# Minibinder design against a bacterial nucleic acid-binding protein

The target was a bacterial nucleic acid-binding protein.

Target sequence: MSRPIVLDSGPLGMVTNPKAKGVPLDCQFWLKTLLRRGERVAIPEIADYEVRRELLRAGLLRSLHRLDNLKQTLEYIPIQTETMLLAASLWAEARQTGQPTADAKALDGDVILSAQVRLLCDDNTEAIVATTNLAHLSRFINAFNWQSID

Starting binder sequence: MKIEKIIEFLEFLLEDFEEEIEYAKQYFKKNFNPEEREEAKKMIKEIFKDFFEDVEEVLKALEK

Folding the sequences together gives this model.
């Protein structure tokens, strides 16, 4: 078991919600099941930032506690200068080869996440990303809907 | 739903509940002014409410 499963902000948000029902609660059970099986799970700093800023804005103390606990118990992928340099390159390539018709700010999050994941990967390490929305990430990295990761 | 999955889910709910209670206990000890005390009371009530609601959902799954 050498591949890390990297949590995008969608799954990360669901697993930090103490009032979860339905799909978000299933996601929490999914994460617990993975960890019981010895799977590697990691939080990229961009996902932490995206979830944390909303939790802080809303004053959600229980959710913030859960996020802090996960940060301490799971693997954590920091943003470095190299991350941002690579993210800028990915952003420029996406604009040159595709026509993003949507929000350029959404592309920022995608390329930063993708850069974090790519820098984690080396000759012997391959990572997969668990997300709720494949469309934007699949062009950069190996991403799957979290429900399909078993 | 398989019985073993239901048991695993109940074990998950218990673990989650215990973690939430530990947080509430530590929060309560650190925050003694009246406003923070009221917030701690709300947090404890919510933890119990959320736990029981989740257990009820599991029990409904057994009726199928």
């Amino acid at each position: 078991m050498s591949r890390p499963i990297v949590l995008d902000s969608g799954p990360l948000g669901m697993v930090t919600n103490p009032k979860a029902k339905g799909v978000p609660l299933d996601c929490q059970f999914w994460l617990k099941t993975l960890l019981r099986r010895g799977e590697r799970v990691a939080i990229p700093e961009i996902a932490d930032y995206e979830v944390r800023r909303e939790l802080l804005r809303a004053g959600l103390l229980r959710s913030l506690h859960r996020l802090d606990n996960l940060k301490q118990t799971l693997e954590y992928i920091p943003i470095q200068t190299e991350t941002m340099l690579l993210a800028a390159s990915l952003w420029a390539e996406a604009r040159q080869t595709g026509q993003p018709t949507a929000d350029a700010k959404a592309l920022d999050g995608d390329v930063i996440l993708s850069a974090q994941v790519r820098l984690l990967c080396d000759d012997n390490t391959e990572a997969i990303v668990a997300t709720t929305n494949l469309a934007h990430l699949s062009r950069f990295i190996n991403a799957f809907n979290w429900q399909s990761i078993d | 739903m398989k019985i073993e999955k239901i048991i695993e889910f109940l074990e998950f709910l218990l673990e989650d509940f215990e973690e939430e209670i530990e947080y509430a206990k530590q929060y309560f000890k650190k925050n003694f002014n009246p406003e923070e005390r009221e917030e701690a009371k709300k947090m404890i009530k919510e933890i119990f409410k959320d736990f029981f609601e989740d257990v009820e959902e599991v029990l409904k799954a057994l009726e199928k």

All structures and binding changes here were computed by a model assessing predicted interfaces, not measured.

## The Phe29 face and the arginine patch

Trial 1 put serine in place of Glu8, glutamate in place of Phe12, and tyrosine in place of both Glu46 and Asp50. On the target, Glu8 had touched Phe29, and Phe12 had lain against Leu25, Gln28, Phe29 and Lys32. Glu46 and Asp50 had formed salt bridges to target Arg62, with Asp50 also touching Lys19. The modelled interface deteriorated sharply, and the binder could not be placed reliably. Lost aromatic packing and lost charge pairing were both plausible causes. The starting design remained the template.

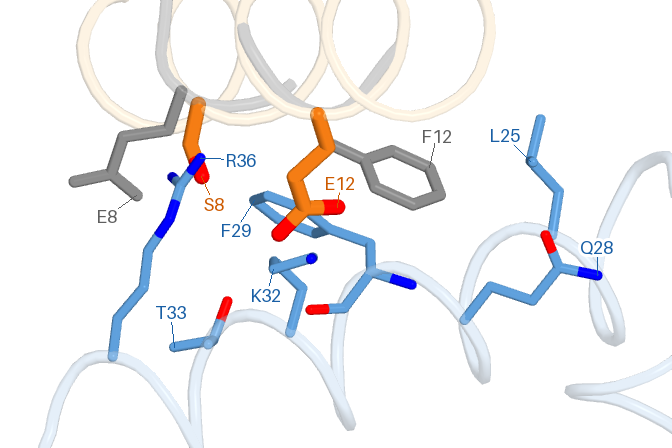
Glutamate in place of Phe12 and serine in place of Glu8, laid onto the template's pose near target Phe29 and Lys32, with old side chains gray, new ones orange and target residues blue. Here and below, any dashes link polar atoms that lie close in one sampled model; the text counts only contacts that most of the models share.

Trial 2 used arginine in place of Phe12, on the target's Phe29 face, and aspartate in place of Met43, which had rested on target Arg62. A large deterioration followed, leaving no dependable pose. Arginine probably suited the hydrophobic patch and nearby target Lys32 poorly, though the second swap may have contributed.

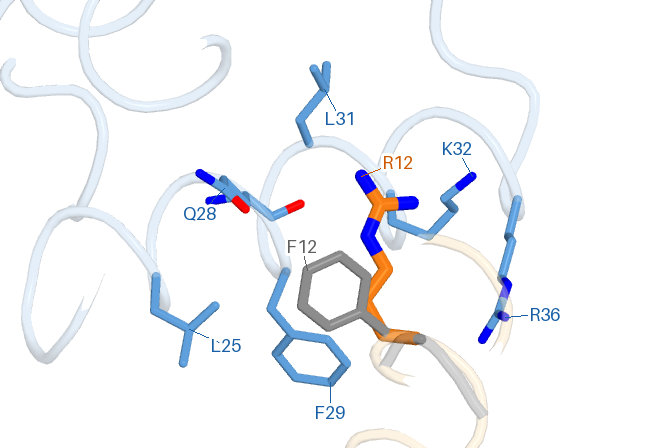
Arginine in place of Phe12, overlaid on the template's pose near target Leu25, Phe29 and Lys32.

In trial 3, glutamine went in place of Glu20 and lysine in place of Ile47. Glu20 had paired with target Arg62 and Arg66, while Ile47 had only grazed Arg62. The modelled interface deteriorated badly and its geometry became uncertain. Removing an acid and adding a base beside these arginines probably spoiled the charge match.

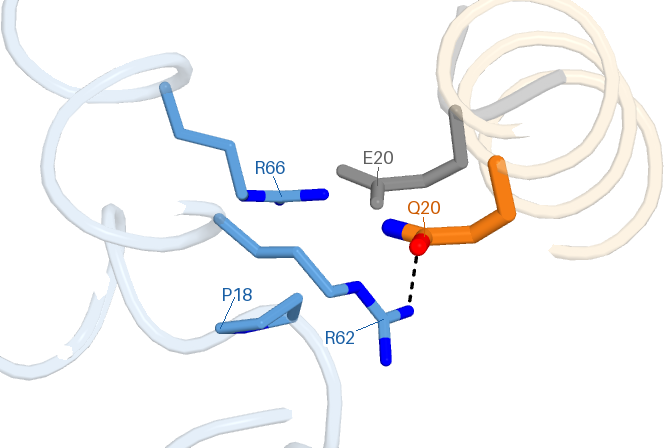
Glutamine in place of Glu20, with target Pro18, Arg62 and Arg66.

Trial 4 placed leucine in place of Lys5 and Asp16, and lysine in place of Glu15 and Tyr23. On the target, Lys5 had brushed Phe29, Glu15 had paired with Lys32 and Arg36, Asp16 had paired with Arg66, and Tyr23 had packed against Arg62 and His65. The result was a steep deterioration, with no trustworthy binding arrangement. The binder had shed acids facing a basic surface and lost a ring, and either could have mattered.

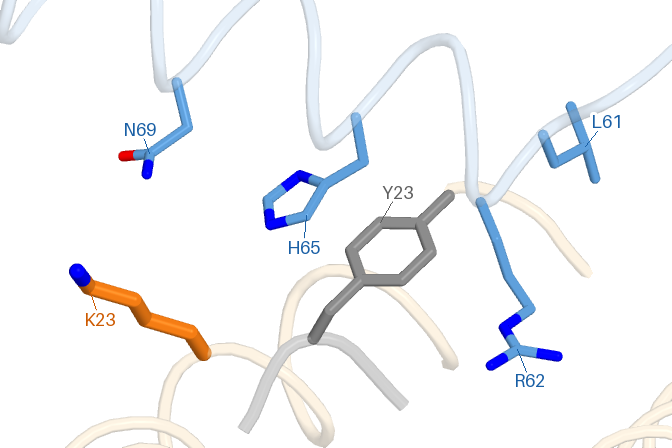
Lysine in place of Tyr23, overlaid on the template's pose near target Leu61, Arg62 and His65.

Trial 5 made one swap, arginine in place of Glu20, the partner of target Arg62 and Arg66. This alone made the modelled interface deteriorate severely, and no convincing pose remained. The likely cause was repulsion where opposite charges had met.

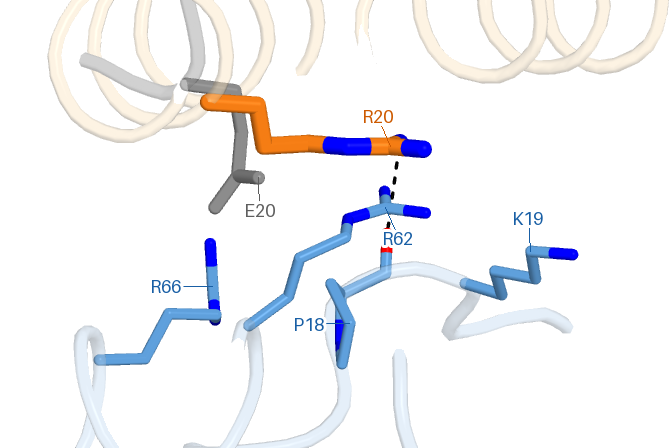
Arginine in place of Glu20, with target Lys19, Arg62 and Arg66.

## Around Leu25 and Leu61

Trial 6 combined phenylalanine in place of Leu13, glutamate in place of Ile47, arginine in place of Glu53 and proline in place of Asp54. On the target, Leu13 and Asp54 had touched Leu25, Ile47 had skimmed Arg62, and Glu53 had formed a salt bridge to Lys21. The modelled interface deteriorated greatly, with the binder's position unresolved. Proline may have disrupted the second helix, and arginine may have repelled target Lys21.

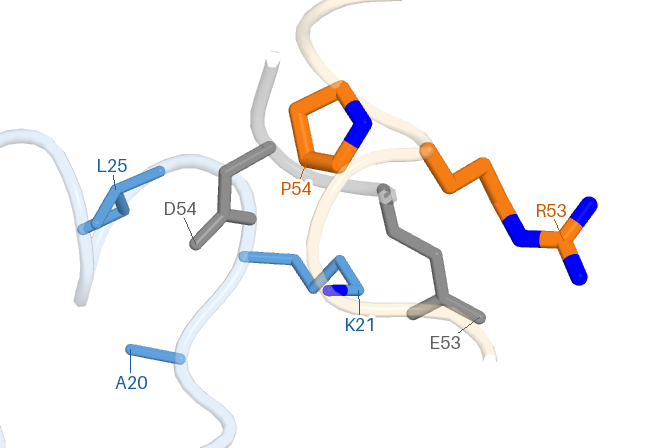
Proline in place of Asp54 and arginine in place of Glu53, overlaid on the template's pose near target Lys21 and Leu25.

Trial 7 tried glutamate in place of Phe12, which had covered target Leu25 and Phe29, and phenylalanine in place of Tyr27, which had touched target Leu61. Deterioration was again large, and no pose was credible. The swap at 27 removed only a hydroxyl, so losing the ring at 12 seemed the likelier cause.

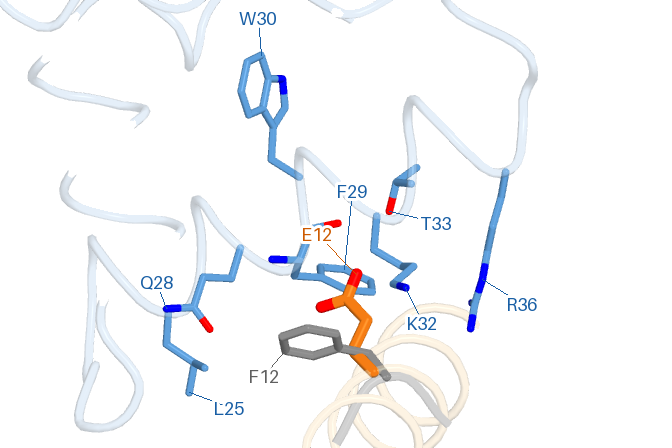
Glutamate in place of Phe12, overlaid on the template's pose near target Leu25, Phe29 and Lys32.

Trial 8 put phenylalanine in place of Tyr23, whose ring had rested on target Arg62 and His65. The modelled interface improved, and this design became the template. Phe23 kept those contacts and also reached target Leu61. Without the hydroxyl, the ring probably settled more easily against that nonpolar side chain.

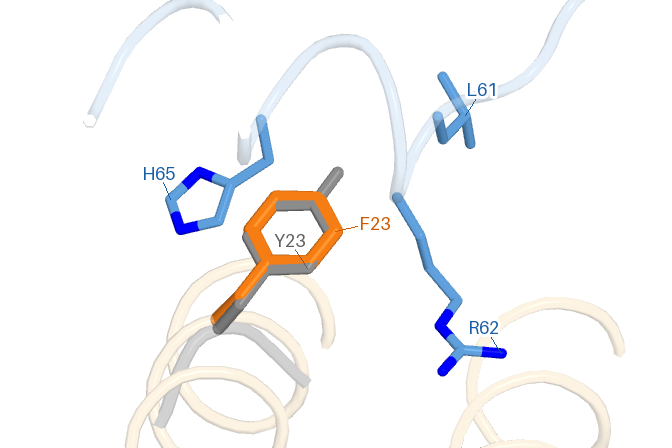
Phenylalanine in place of Tyr23, with target Leu61, Arg62 and His65.

## The Lys32 and Arg36 edge

Trial 9 put tyrosine in place of Phe12, which had contacted target Leu25, Gln28, Phe29 and Lys32. An improvement in the modelled interface made this the new template. The ring now lay on target Phe29, Lys32 and Arg36, and its neighbours adjusted. Binder Asp16 switched from target Arg66 to Lys32, binder Leu13 gained target Phe29, and binder Glu57 gained target Leu25. Binder Glu8 left target Phe29, and binder Phe9 left target Leu25. Tyrosine preserved aromatic packing, and the gain may have come from this wider resettling.

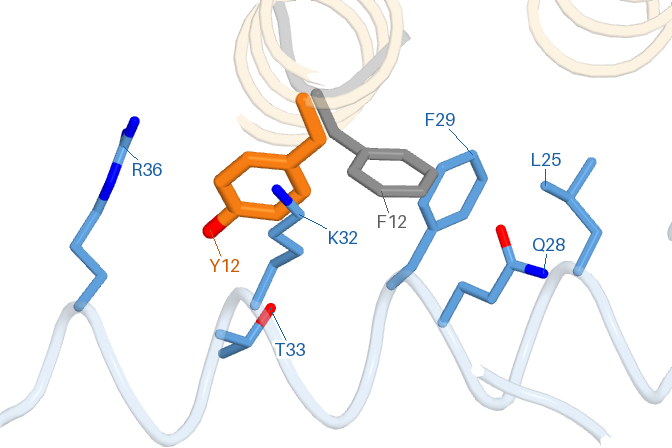
Tyrosine in place of Phe12, with target Leu25, Phe29, Lys32 and Arg36.

Trial 10 used aspartate in place of Glu8 and arginine in place of Glu19. These had only light contacts, Glu8 with target Arg36 and Glu19 with target His65 and Asn69. The modelled interface deteriorated sharply, so the template stood. Asp8 did form a salt bridge to target Arg36, while Arg19 stayed marginal. Binder Tyr12 left target Arg36 and hydrogen-bonded to Gln28, binder Asp16 returned from target Lys32 to Arg66, and binder Glu57 lost target Leu25. This partly undid the previous rearrangement, but the contacts did not explain so large a decline.

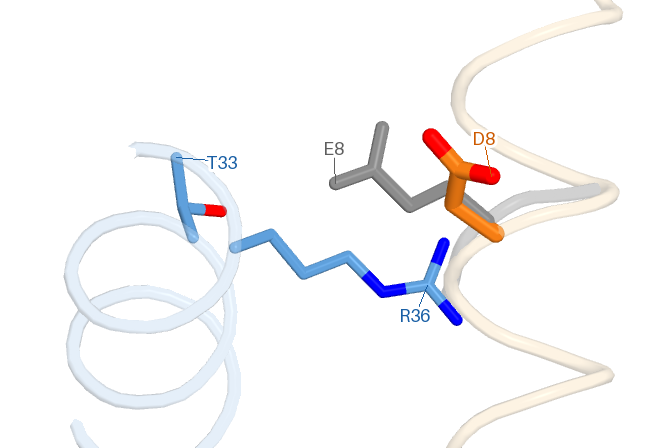
Aspartate in place of Glu8, with target Thr33 and Arg36.

## Beside Arg62 and Arg66

Trial 11 put isoleucine in place of Glu20, the partner of target Arg62 and Arg66, and aspartate in place of Phe23, which had packed on target Leu61, Arg62 and His65. The modelled interface suffered a large deterioration and could no longer be defined with confidence. An acid at 23 apparently could not make up for losing the acid at 20 and the ring together.

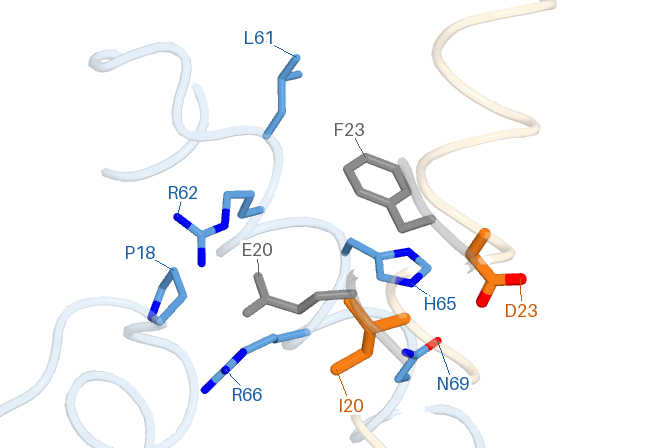
Aspartate in place of Phe23 and isoleucine in place of Glu20, overlaid on the template's pose near target Leu61, Arg62, His65 and Arg66.

Trial 12 paired glycine in place of Glu20 with phenylalanine in place of Ile47. Glu20 had bridged to target Arg62 and Arg66, and Ile47 by now packed against Arg62. The modelled interface deteriorated heavily, with no reliable pose. Glycine removed the charge and may have loosened the helix, while the ring may have crowded target Arg62.

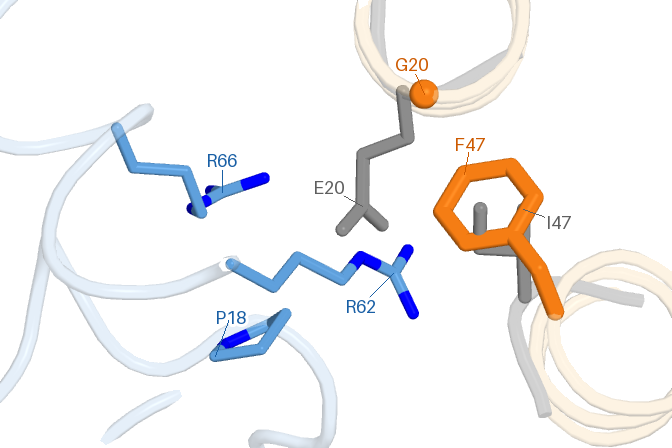
Glycine in place of Glu20 and phenylalanine in place of Ile47, with target Pro18, Arg62 and Arg66.

Trial 13 brought alanine in place of Lys5, tyrosine in place of Leu13, isoleucine in place of Glu20 and aspartate in place of Glu53. On the target, Lys5 had grazed Thr33, Leu13 had touched Phe29, Glu20 had paired with Arg62 and Arg66, and Glu53 had paired with Lys21. The deterioration was severe and the binder's placement doubtful. No swap was isolated, but the result matched the earlier variants lacking an acid at 20.

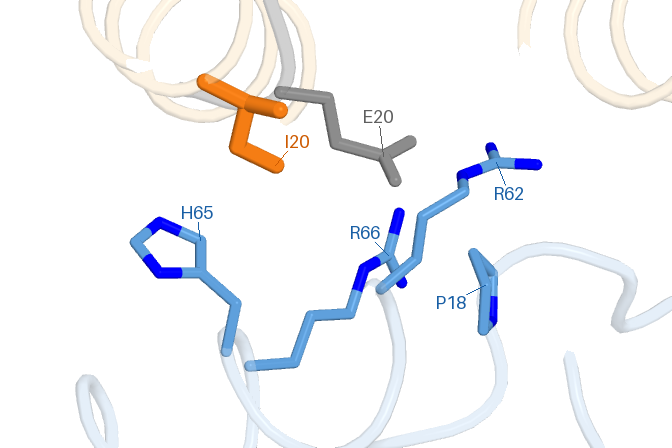
Isoleucine in place of Glu20, overlaid on the template's pose near target Arg62, His65 and Arg66.

## The Lys21 loop and the Phe29 face

Trial 14 put asparagine in place of Lys5, alanine in place of Phe9, methionine in place of Tyr27 and arginine in place of Glu57. On the target, Lys5 had brushed Thr33, Phe9 had packed on Phe29, and Tyr27 on Leu61. Glu57 had touched target Leu25 and hydrogen-bonded to the Gly22 backbone. The modelled interface deteriorated, and the template was retained. Ala9 still touched target Phe29, but Asn5 and Met27 made no lasting contact. Arg57 brought its positive charge against target Lys21, on which binder Glu53 no longer packed. Repulsion and reduced packing probably outweighed a new hydrogen bond from binder Tyr12 to target Thr33.

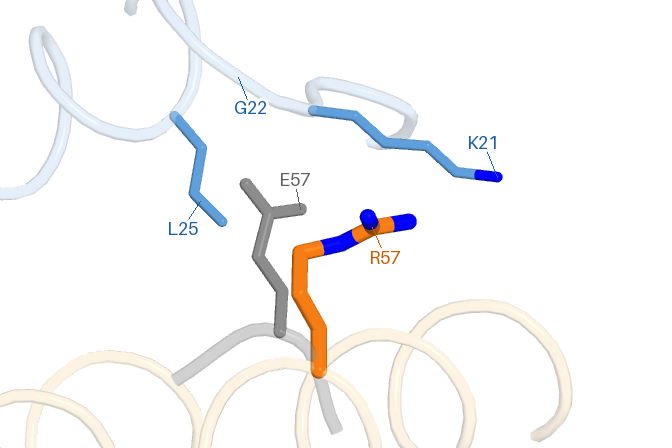
Arginine in place of Glu57, with target Lys21, Gly22 and Leu25.

Trial 15 combined arginine in place of Phe9, phenylalanine in place of Tyr12, aspartate in place of Glu20 and threonine in place of Ile47. On the target, Phe9 had touched Phe29; Tyr12 had covered Phe29, Lys32 and Arg36; Glu20 had paired with Arg62 and Arg66; and Ile47 had packed on Arg62. The modelled interface improved, and all four swaps entered the template. Arg9 still lay on target Phe29 and added a salt bridge to Asp26. Phe12 and Asp20 kept their predecessors' contacts, Thr47 hydrogen-bonded to target Arg62, and binder Glu8 paired with target Arg36. Adding polar contacts while preserving the ring and the acid probably helped, though no single swap could be credited.

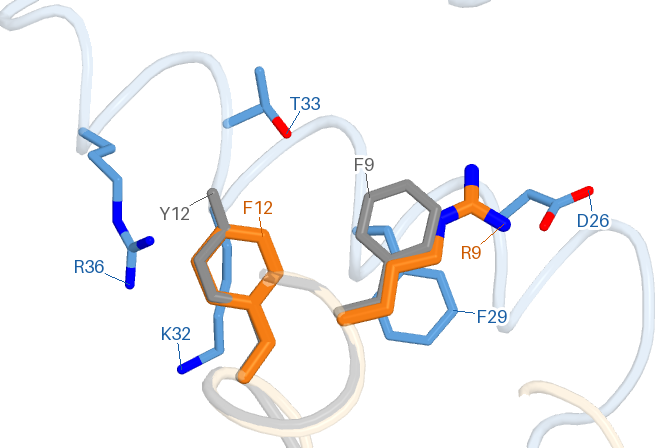
Phenylalanine in place of Tyr12 and arginine in place of Phe9, with target Asp26, Phe29, Lys32 and Arg36.

Trial 16 used glutamine in place of Asp54 and isoleucine in place of Glu57. Both old residues had touched target Leu25, with Asp54 also pairing with Lys21 and Glu57 hydrogen-bonding to the Gly22 backbone. The pair improved the modelled interface and was carried forward. Gln54 kept target Leu25 and hydrogen-bonded to the backbone of Pro18 and Ala20, while Ile57 packed against target Lys21 and Leu25. Binder Arg9 lost its salt bridge to target Asp26. Glutamine's longer, donating side chain and isoleucine's nonpolar surface seemed together to fit the loop better than the acids had.

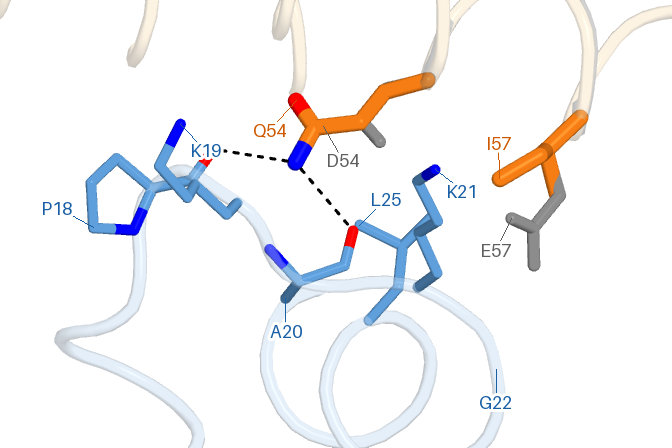
Glutamine in place of Asp54 and isoleucine in place of Glu57, with target Pro18, Ala20, Lys21 and Leu25.

Trial 17 put glutamate in place of Arg9, which had rested on target Phe29, and leucine in place of Phe12, which had spanned target Phe29, Lys32, Thr33 and Arg36. The modelled interface deteriorated drastically, leaving no dependable pose, and neither swap was kept. Leucine may have been too small to replace the ring, and glutamate may have been repelled by target Asp26.

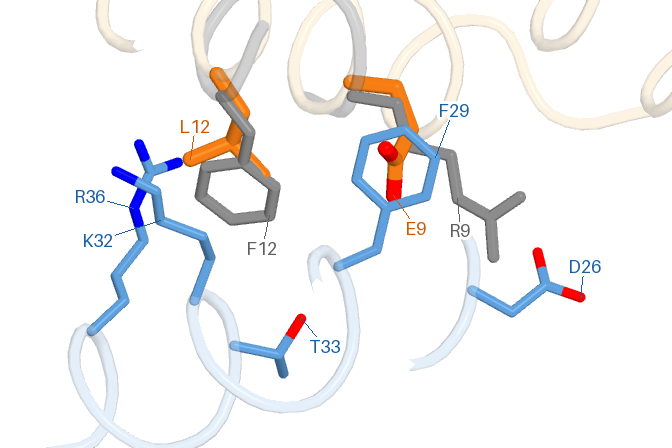
Leucine in place of Phe12 and glutamate in place of Arg9, overlaid on the template's pose near target Asp26, Phe29 and Lys32.

## What the target wants from a binder

The best design came from trial 16. Its modelled interface was confidently predicted and greatly improved over the start. It carried Arg9, Asp20, Phe23, Thr47, Gln54 and Ile57, with position 12 back at phenylalanine.

Final binder sequence: MKIEKIIERLEFLLEDFEEDIEFAKQYFKKNFNPEEREEAKKMIKETFKDFFEQVEIVLKALEK

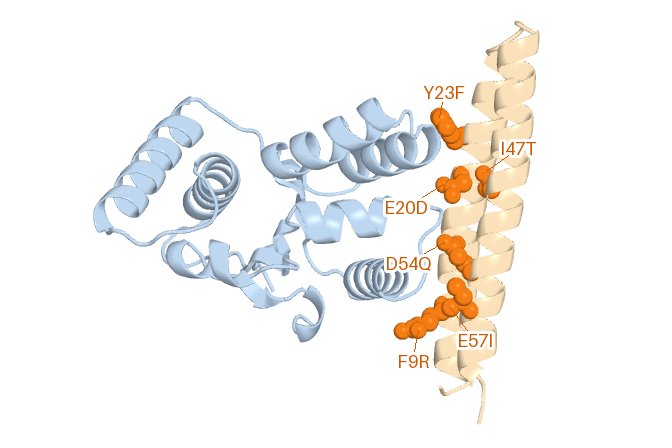
The final complex, with the target pale blue, the binder pale orange and side chains that differ from the start as orange spheres.

The predictions favored two aromatic anchors on the binder's first helix: phenylalanine or tyrosine at 12, against target Phe29 and Lys32, and phenylalanine at 23, against target Leu61 and His65. Around them they favored acids facing the target's basic residues. Binder position 20 had the clearest support, accepting glutamate or aspartate beside target Arg66. In the final model, binder Glu8, Glu11, Glu15 and Asp16 also met target Lys32 or Arg36, and binder Glu46, Asp50 and Glu53 met target Arg62, Lys19 or Lys21.

On the second helix, the favored designs had a small polar residue at 47 for target Arg62, a hydrogen-bond donor at 54 for the target's loop backbone, and a hydrophobic residue at 57 for target Leu25. These were only tested in combinations.

The predictions disfavored losing either ring, losing the acid at 20, proline within a helix, and positive charge beside target Lys21, Lys32, Arg62 or Arg66. Arginine was accommodated at binder position 9, where it could lie on target Phe29 near the acidic Asp26.